# Mutating an antibody Fv against a bacterial DUF4160 domain-containing protein

Target sequence: MPTAIKLGSYRFHFYSDEGNEPPHIHVETPDGECKFWLDPIRLARNKGVSPQNIRQIERIIFEYRDFLEDKFHEYFSHEK

Starting Fv, numbered sequentially along each chain: VH: EVQLVESGPGLVKPSETLSLTCTVSRFEKIFYADTWIRQPPGKGLEWIGGIQPLAPPSYSSWAKSRVTISVDTSKNQFSLKLSSVTAADTAVYYCARNDGEDPEVIFALSLWGQGTLVTVSS VL: DIQMTQSPSSLSASVGDRVTITCQSIKSIGDDDLGWYQQKPGKAPKLLIYEAKKLASGVPSRFSGSGSGTDFTLTISSLQPEDFATYYCAGYEFKLNKRTFGQGTKVEIK

Backbone model:
């Protein structure tokens, strides 16, 4: 599971078997884990992450969207 | 290259507030964790706390009630305030940071200031 | 806070000896959350190993890191006179965004 960013108590990462999906990011928190689409930015799945943490995660994703998309494509290009 | 320099008073009276500033020569890296560590004379390293972009500051359990860490990006500085000091707070204080090149290694403190001794007078 | 315990607290060895220093955490930590630092008297610490086993830039290859979970080891394969220093492990607990240093291991050259 490659990590894209560790920020505060959040770990932004990918699963290796999701390369054929649209650009996205998984986020691990102390409360649980969630998934966001990157284009457009939208919560895809939430497993136990508090509303306060979801809002903070969304702000971070908006700030680093281009970096996260680049990391998504970079990681899954190496799976060819 | 990035350089870190601690500054502040070297002598603080008991019960007062210790205040230090770390000046960073370049703030252009996008993934940094600005960190304060101290070392009492003859003793080991002790993490105080740190601050990252878009995240609240984090503190060791002993520091939480007495420490404030803040950042001023316009001055390329981050700071430490430690209230109600005693002789036990006498130490060399270091600021440290990752180099910012790889977001996966943000917890690897590759850059350190030279340290500044703060003595709490008895 | 995670407690990190180093062993031994101090040791003496001859130039050329193989030296091992261990670091143990109460709770399992990820390999990418463990680092090793060297500190010489009067100097700031220097990063040696990050992510449990990756060598920092400019660090000689006689230094290596190993271990996982709760038990980690720093090895110096052939001790040199310039390796006289105190060594610290440091763990990072990402869920709490907290860092903890071990108490240190002083290495003295005979």
């Amino acid at each position: 599971m490659p990590t894209a960013i560790k920020l505060g108590s959040y770990r932004f990462h990918f699963y290796s078997d999701e390369g054929n999906e649209p650009p996205h990011i998984h986020v691990e928190t102390p409360d649980g884990e969630c998934k966001f689409w990157l284009d457009p930015i939208r919560l895809a799945r939430n497993k136990g992450v508090s509303p306060q943490n979801i809002r903070q995660i969304e702000r971070i994703i908006f700030e680093y969207r281009d970096f996260l998309e680049d990391k998504f494509h970079e990681y899954f290009s190496h799976e060819k | 290259e990035v350089q870190l320099v601690e500054s502040g008073p070297g002598l603080v009276k008991p019960s007062e507030t210790l205040s230090l500033t770390c000046t960073v020569s370049r703030f252009e890296k996008i993934f940094y964790a600005d960190t304060w560590i101290r070392q009492p004379p003859g003793k080991g390293l002790e993490w105080i706390g740190g601050i990252q972009p878009l995240a609240p500051p984090s503190y060791s359990s002993w520091a939480k009630s007495r420490v404030t860490i803040s950042v001023d990006t316009s001055k390329n500085q981050f700071s430490l305030k430690l209230s109600s000091v005693t002789a036990a707070d006498t130490a060399v204080y270091y600021c440290a940071r990752n180099d910012g090149e790889d977001p996966e290694v943000i917890f690897a403190l590759s850059l350190w200031g030279q340290g500044t001794l703060v003595t709490v007078s008895s | 806070d995670i407690q990190m315990t180093q062993s031994p607290s101090s040791l003496s060895a001859s130039v050329g000896d193989r030296v091992t220093i261990t670091c143990q955490s109460i709770k399992s930590i990820g390999d990418d959350d463990l680092g090793w630092y060297q500190q010489k008297p009067g100097k700031a610490p220097k990063l040696l190993i990050y992510e449990a086993k990756k060598l920092a830039s400019g660090v000689p290859s006689r230094f290596s890191g190993s271990g996982s979970g709760t038990d980690f080891t720093l090895t110096i394969s052939s001790l040199q006179p310039e390796d006289f220093a105190t060594y610290y492990c440091a763990g990072y607990e990402f869920k709490l965004n907290k860092r903890t240093f071990g108490q240190g291991t002083k290495v003295e050259i005979k």

Structures and outcomes alike were computed rather than measured, with each effect taken from how a structure prediction model rated the interfaces.

## Trial 1: H:Phe31Gly, H:Phe107Gly and L:Lys95Tyr

Predicted affinity fell with these heavy-chain (H:) and light-chain (L:) mutations, so the starting design remained the baseline. H:Phe31 in CDR-H1 had rested against target Ile5, Tyr64 and Phe67, and H:Phe107 in CDR-H3 against target Lys6, while L:Lys95 in CDR-L3 formed a salt bridge with target Glu28. The variant could not be placed reliably. Lost aromatic surface and lost charge may both have mattered.

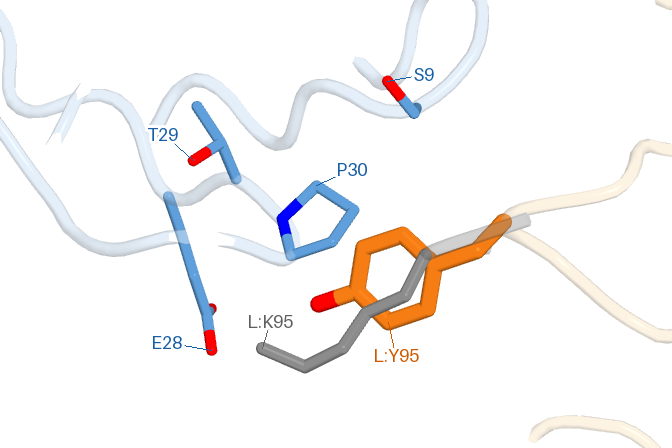
L:Lys95Tyr, with the old side chain in gray, the new one in orange, and target Ser9, Glu28, Thr29 and Pro30 in blue. Here and below, any dashes link polar atoms that lie close in one sampled model; the discussion ignores those that don't recur across predictions.

## Trial 2: L:Leu96Gly

Glycine at this CDR-L3 position lowered predicted affinity. The leucine had only grazed target Ser9, and the variant's placement was uncertain, so contacts did not explain the result. Glycine may have loosened the loop.

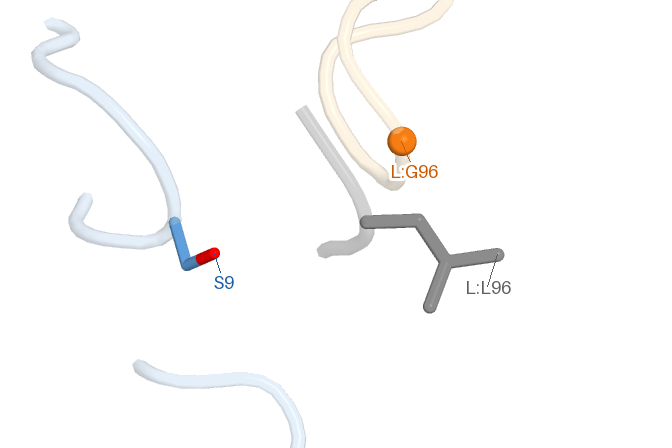
L:Leu96Gly beside target Ser9.

## Trial 3: H:Phe107Tyr

Predicted affinity was lower with H:Phe107Tyr. The phenylalanine had lain against target Lys6. Tyrosine added only a hydroxyl, which may have been hard to accommodate, but no dependable pose emerged to show this.

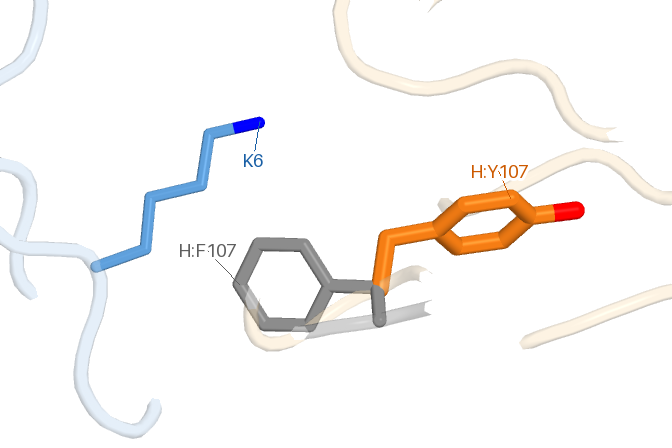
H:Phe107Tyr beside target Lys6.

## Trial 4: H:Leu54Phe

With phenylalanine at this CDR-H2 position, predicted affinity fell. The leucine had nestled against target Ile60 and Glu63, its backbone hydrogen-bonded to target Gln56. A rigid ring may have fitted this helical surface poorly, though the new contacts were unresolved.

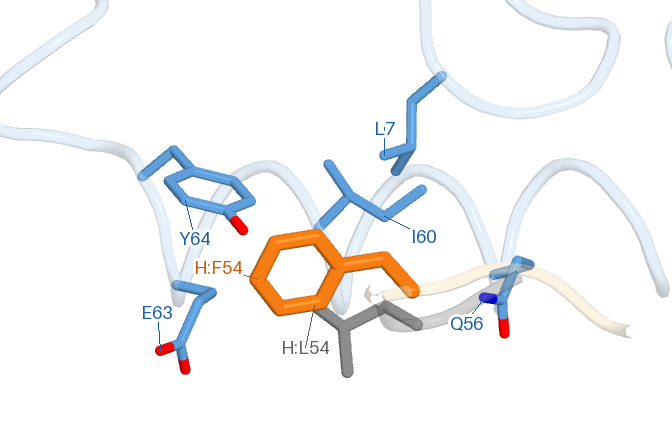
H:Leu54Phe laid onto the earlier pose, with target Leu7, Gln56, Ile60, Glu63 and Tyr64.

## Trial 5: L:Lys95Asn

L:Lys95Asn gave lower predicted affinity. Lysine had paired with target Glu28, touched target Pro30 and hydrogen-bonded through its backbone to target Ser9. The variant had no trustworthy pose, but the short, neutral asparagine plausibly lacked the reach and charge for this site.

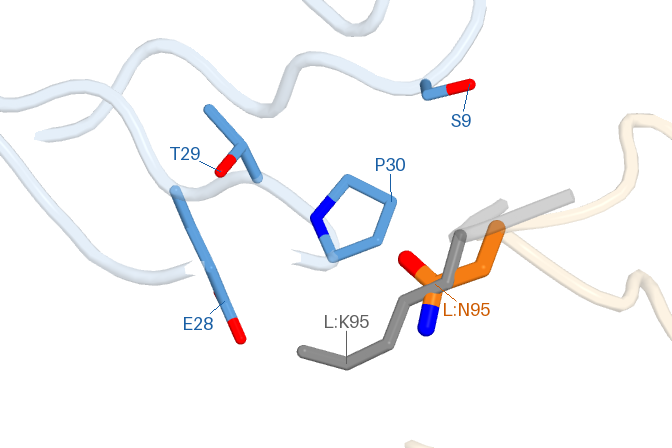
L:Lys95Asn with target Ser9, Glu28, Thr29 and Pro30.

## Trial 6: L:Asp33Glu

Predicted affinity fell when this CDR-L1 aspartate became glutamate. The aspartate had formed a salt bridge with target Lys6. Since glutamate kept the charge and added a methylene, length probably mattered, although the new geometry remained uncertain.

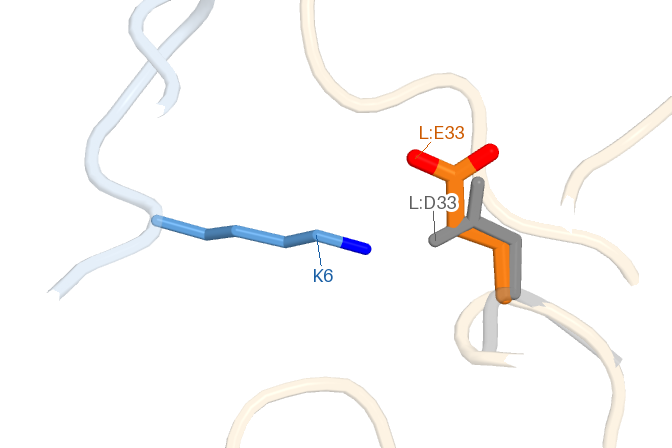
L:Asp33Glu laid onto the earlier pose, with target Lys6.

## Trial 7: H:Pro53Thr, L:Asp33Phe and L:Phe94Trp

Together, these mutations lowered predicted affinity. H:Pro53 in CDR-H2 had only skimmed target Leu7 and Tyr64, whereas L:Phe94 in CDR-L3 had covered target Ser9, Arg11 and Glu28. L:Asp33Phe removed a charged partner of target Lys6. With no reliable pose, the effects could not be separated.

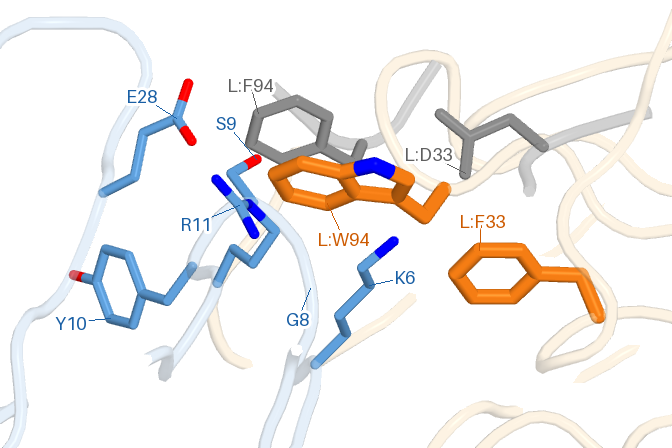
L:Phe94Trp and L:Asp33Phe with target Lys6, Gly8 to Arg11, and Glu28.

## Trial 8: L:Phe94Ile

Predicted affinity was lower with L:Phe94Ile, leaving the starting design as the baseline. Besides its ring contacts, phenylalanine had made a backbone hydrogen bond to target Ser9. Isoleucine branches close to the backbone and may have disturbed this arrangement, but the model settled on no clear pose.

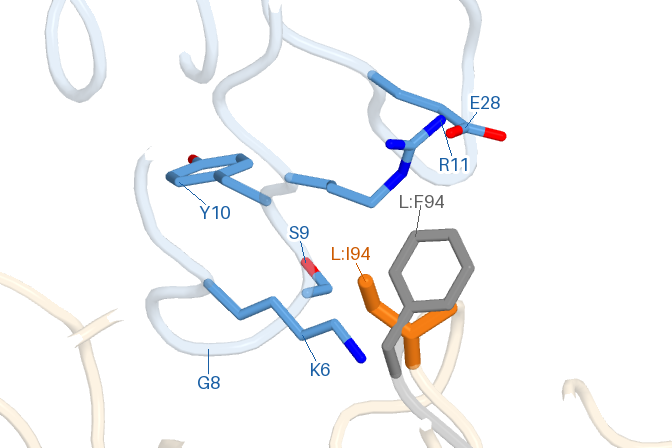
L:Phe94Ile with target Lys6, Gly8 to Arg11, and Glu28.

## Trial 9: H:Ala55Val

Predicted affinity rose with H:Ala55Val, which entered the baseline. Alanine in CDR-H2 had scarcely reached target Gly8 and Gln56, whereas valine sat against target Leu7 and Gly8. Its extra methyl groups probably filled spare room. Elsewhere, the H:Ile30 backbone gained a hydrogen bond to target Tyr64.

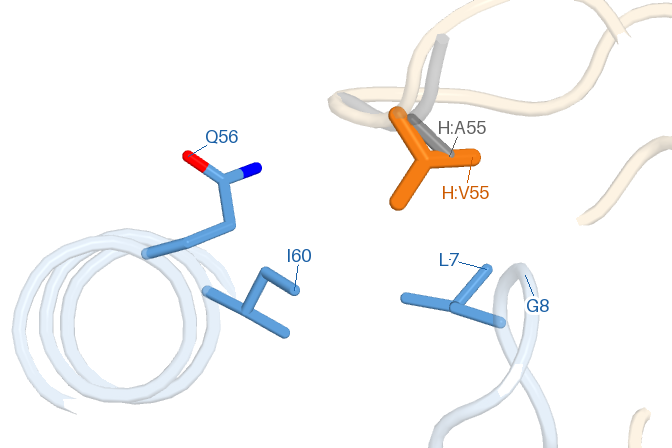
H:Ala55Val with target Leu7, Gly8, Gln56 and Ile60.

## Trial 10: L:Phe94Gln

L:Phe94Gln left predicted affinity about the same and was not kept. In this baseline, phenylalanine contacted target Ser9, Tyr10 and Glu28. Glutamine instead touched target Lys6 and hydrogen-bonded to the target Tyr10 backbone. That bond, impossible for an isoleucine side chain, may have offset the lost ring contacts and backbone bond to target Ser9.

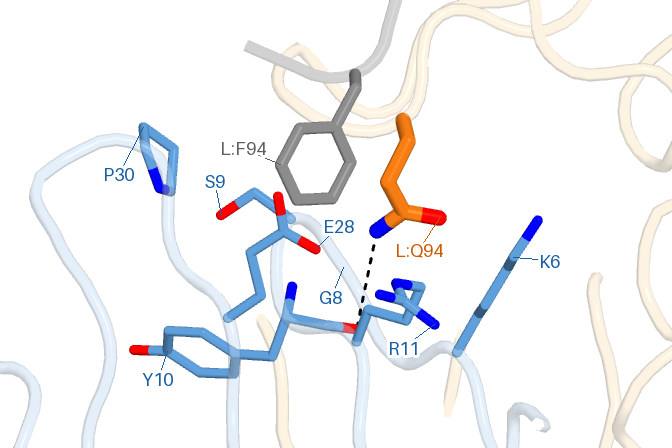
L:Phe94Gln with target Lys6, Gly8 to Arg11, Glu28 and Pro30.

## Trial 11: H:Glu104Ile

Isoleucine at this CDR-H3 position gave higher predicted affinity and was carried forward. Glutamate had only brushed target Thr3, Ala4, Lys71 and Tyr75. Isoleucine settled against target Thr3, although H:Phe107 lost contact with target Lys6. Nonpolar packing apparently served better than a charge with no firm partner.

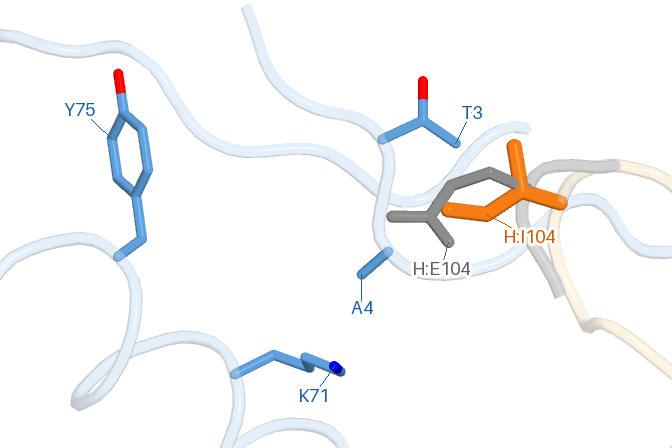
H:Glu104Ile with target Thr3, Ala4, Lys71 and Tyr75.

## Trial 12: L:Asn97Leu

Predicted affinity fell sharply with L:Asn97Leu in CDR-L3. Both side chains touched target Gly8, but hydrogen bonds vanished between L:Tyr92 and the target Gly8 backbone, and between the L:Phe94 backbone and target Ser9. H:Leu54 also parted from target Tyr64. The asparagine's amide may have organized its neighbors in a way leucine could not.

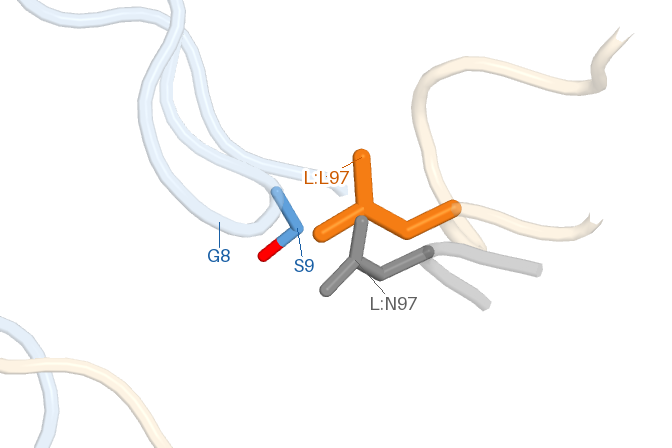
L:Asn97Leu with target Gly8 and Ser9.

## Trial 13: H:Ile30Arg

H:Ile30Arg in CDR-H1 raised predicted affinity and joined the baseline. Arginine preserved isoleucine's packing and backbone hydrogen bond with target Tyr64, while adding a salt bridge to target Asp66 and a hydrogen bond to the target Glu63 backbone. Its long, positive side chain seemed well suited to this acidic patch. H:Phe107 also regained contact with target Lys6.

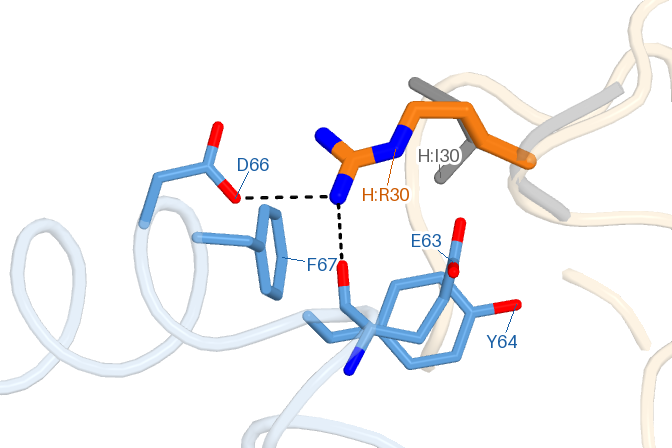
H:Ile30Arg with target Glu63, Tyr64, Asp66 and Phe67.

## Trial 14: H:Leu54Thr, L:Asp32Leu and L:Leu96Gln

Predicted affinity was far lower with this combination, and no credible pose emerged. H:Leu54Thr shortened a side chain that had met target Ile60 and Glu63, and L:Asp32Leu removed a CDR-L1 charge paired with target Lys6. Either could have hurt, as could replacing L:Leu96, despite its faint contact with target Ser9.

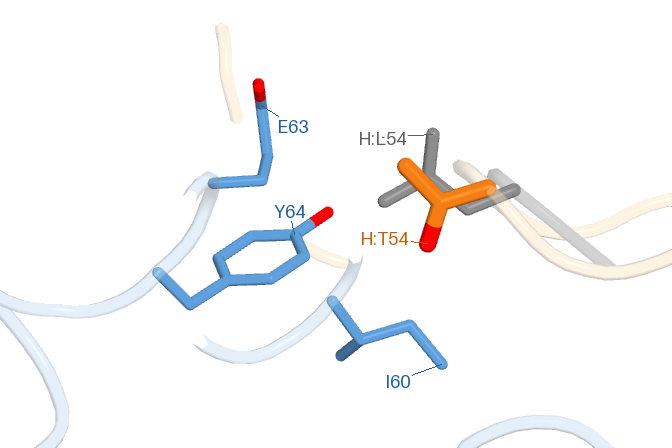
H:Leu54Thr with target Ile60, Glu63 and Tyr64.

## Trial 15: H:Val55Leu, H:Phe107Asp and L:Tyr92Leu

Predicted affinity was essentially unchanged, and the baseline stood. H:Leu55 still touched target Leu7 but traded target Gly8 and Tyr10 for Gln56. H:Asp107 and L:Leu92, in CDR-L3, made no lasting contacts. Target Lys6 lost its bonds to H:Gln52 and L:Asp32 but gained packing from H:Ile106 and a salt bridge with L:Asp31, perhaps balancing the losses.

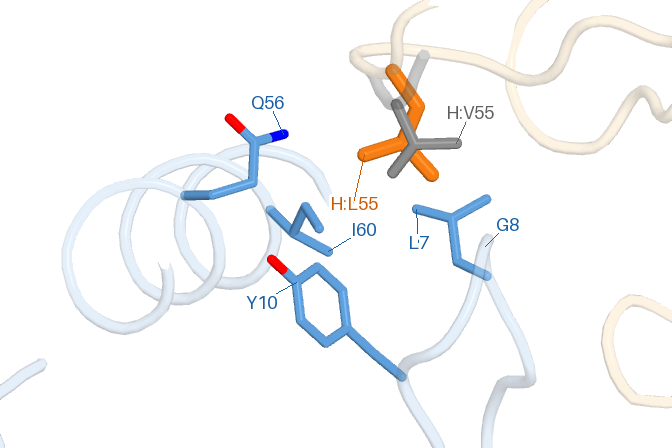
H:Val55Leu with target Leu7, Gly8, Tyr10, Gln56 and Ile60.

## Trial 16: H:Pro53Gly, H:Val55Ala and H:Phe107Trp

With these mutations, predicted affinity fell steeply. H:Ala55 kept target Leu7 but lost Gly8 and Tyr10, H:Gly53 only grazed target Tyr64, and H:Trp107 still met target Lys6. L:Lys95 slipped away from target Pro30. Undoing the valine of trial 9 probably contributed, and glycine may have made CDR-H2 too flexible.

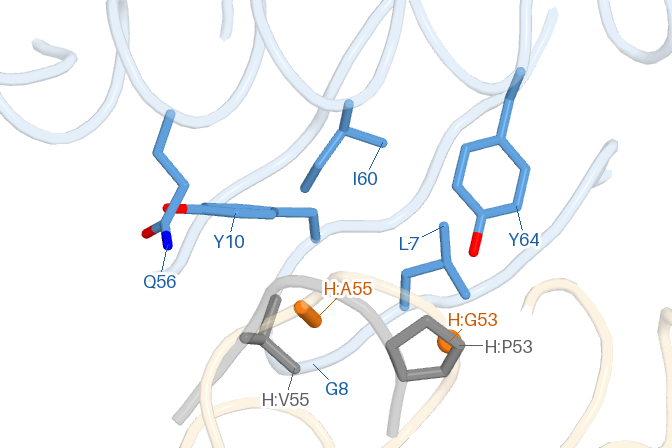
H:Val55Ala and H:Pro53Gly with target Leu7, Gly8, Tyr10, Gln56, Ile60 and Tyr64.

## Trial 17: H:Pro103Leu, H:Ile106Lys and L:Tyr92His

Predicted affinity rose, and all three mutations were kept. In CDR-H3, H:Pro103 had contacted target Ile5 and Phe67 and H:Ile106 had skimmed target Lys6, while L:Tyr92 had hydrogen-bonded to the target Gly8 backbone. None of the replacements touched the target steadily. Instead, H:Ile104 shifted from target Thr3 to Ile5, H:Val105 reached target Thr3, and L:Phe94 reached target Thr29. The gain may have come from loop rearrangement and could not be assigned to any one mutation.

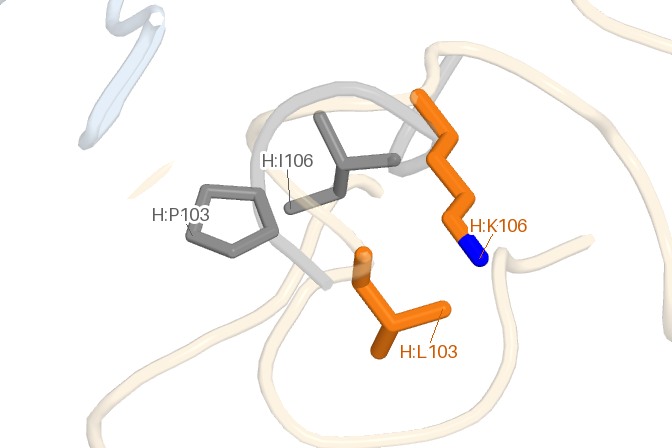
H:Pro103Leu and H:Ile106Lys, with the old binder laid onto the new pose and no target residue close enough to draw.

## The final design

The best design carried H:Ile30Arg, H:Ala55Val, H:Pro103Leu, H:Glu104Ile, H:Ile106Lys and L:Tyr92His. Its predicted affinity was far higher than the starting design's, and its interface was modelled with confidence.

Final sequence: VH: EVQLVESGPGLVKPSETLSLTCTVSRFEKRFYADTWIRQPPGKGLEWIGGIQPLVPPSYSSWAKSRVTISVDTSKNQFSLKLSSVTAADTAVYYCARNDGEDLIVKFALSLWGQGTLVTVSS VL: DIQMTQSPSSLSASVGDRVTITCQSIKSIGDDDLGWYQQKPGKAPKLLIYEAKKLASGVPSRFSGSGSGTDFTLTISSLQPEDFATYYCAGHEFKLNKRTFGQGTKVEIK

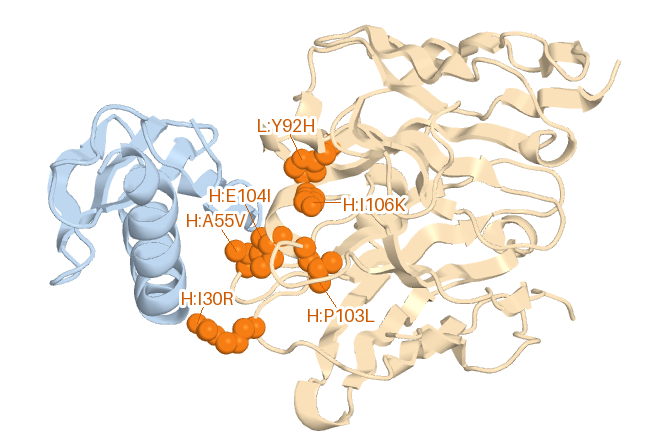
The final complex, with the target pale blue, the binder pale orange and side chains that differ from the start as orange spheres.

## What this target wants from a binder

Along the target's helical surface, the predictions favored H:Arg30 to pair with target Asp66, aromatic H:Phe31 against target Tyr64 and Phe67, and aliphatic H:Leu54 against target Ile60, Glu63 and Tyr64.

From target Thr3 to Tyr10, they favored branched nonpolar side chains at H:Val55, H:Ile104 and H:Val105, with the H:Gln52 amide bonding to the target backbone. Target Lys6 was held by the short acids L:Asp32 and L:Asp33 and by H:Phe107. In CDR-L3, the predictions supported L:Phe94 or glutamine in its place, the long, positive L:Lys95, and the small, polar L:Asn97.

The single mutations to avoid, by these predictions, were L:Asn97Leu above all, along with H:Leu54Phe, H:Phe107Tyr, L:Asp33Glu, L:Phe94Ile, L:Lys95Asn and L:Leu96Gly. Several looked conservative, suggesting that side-chain shape mattered here as well as chemical class.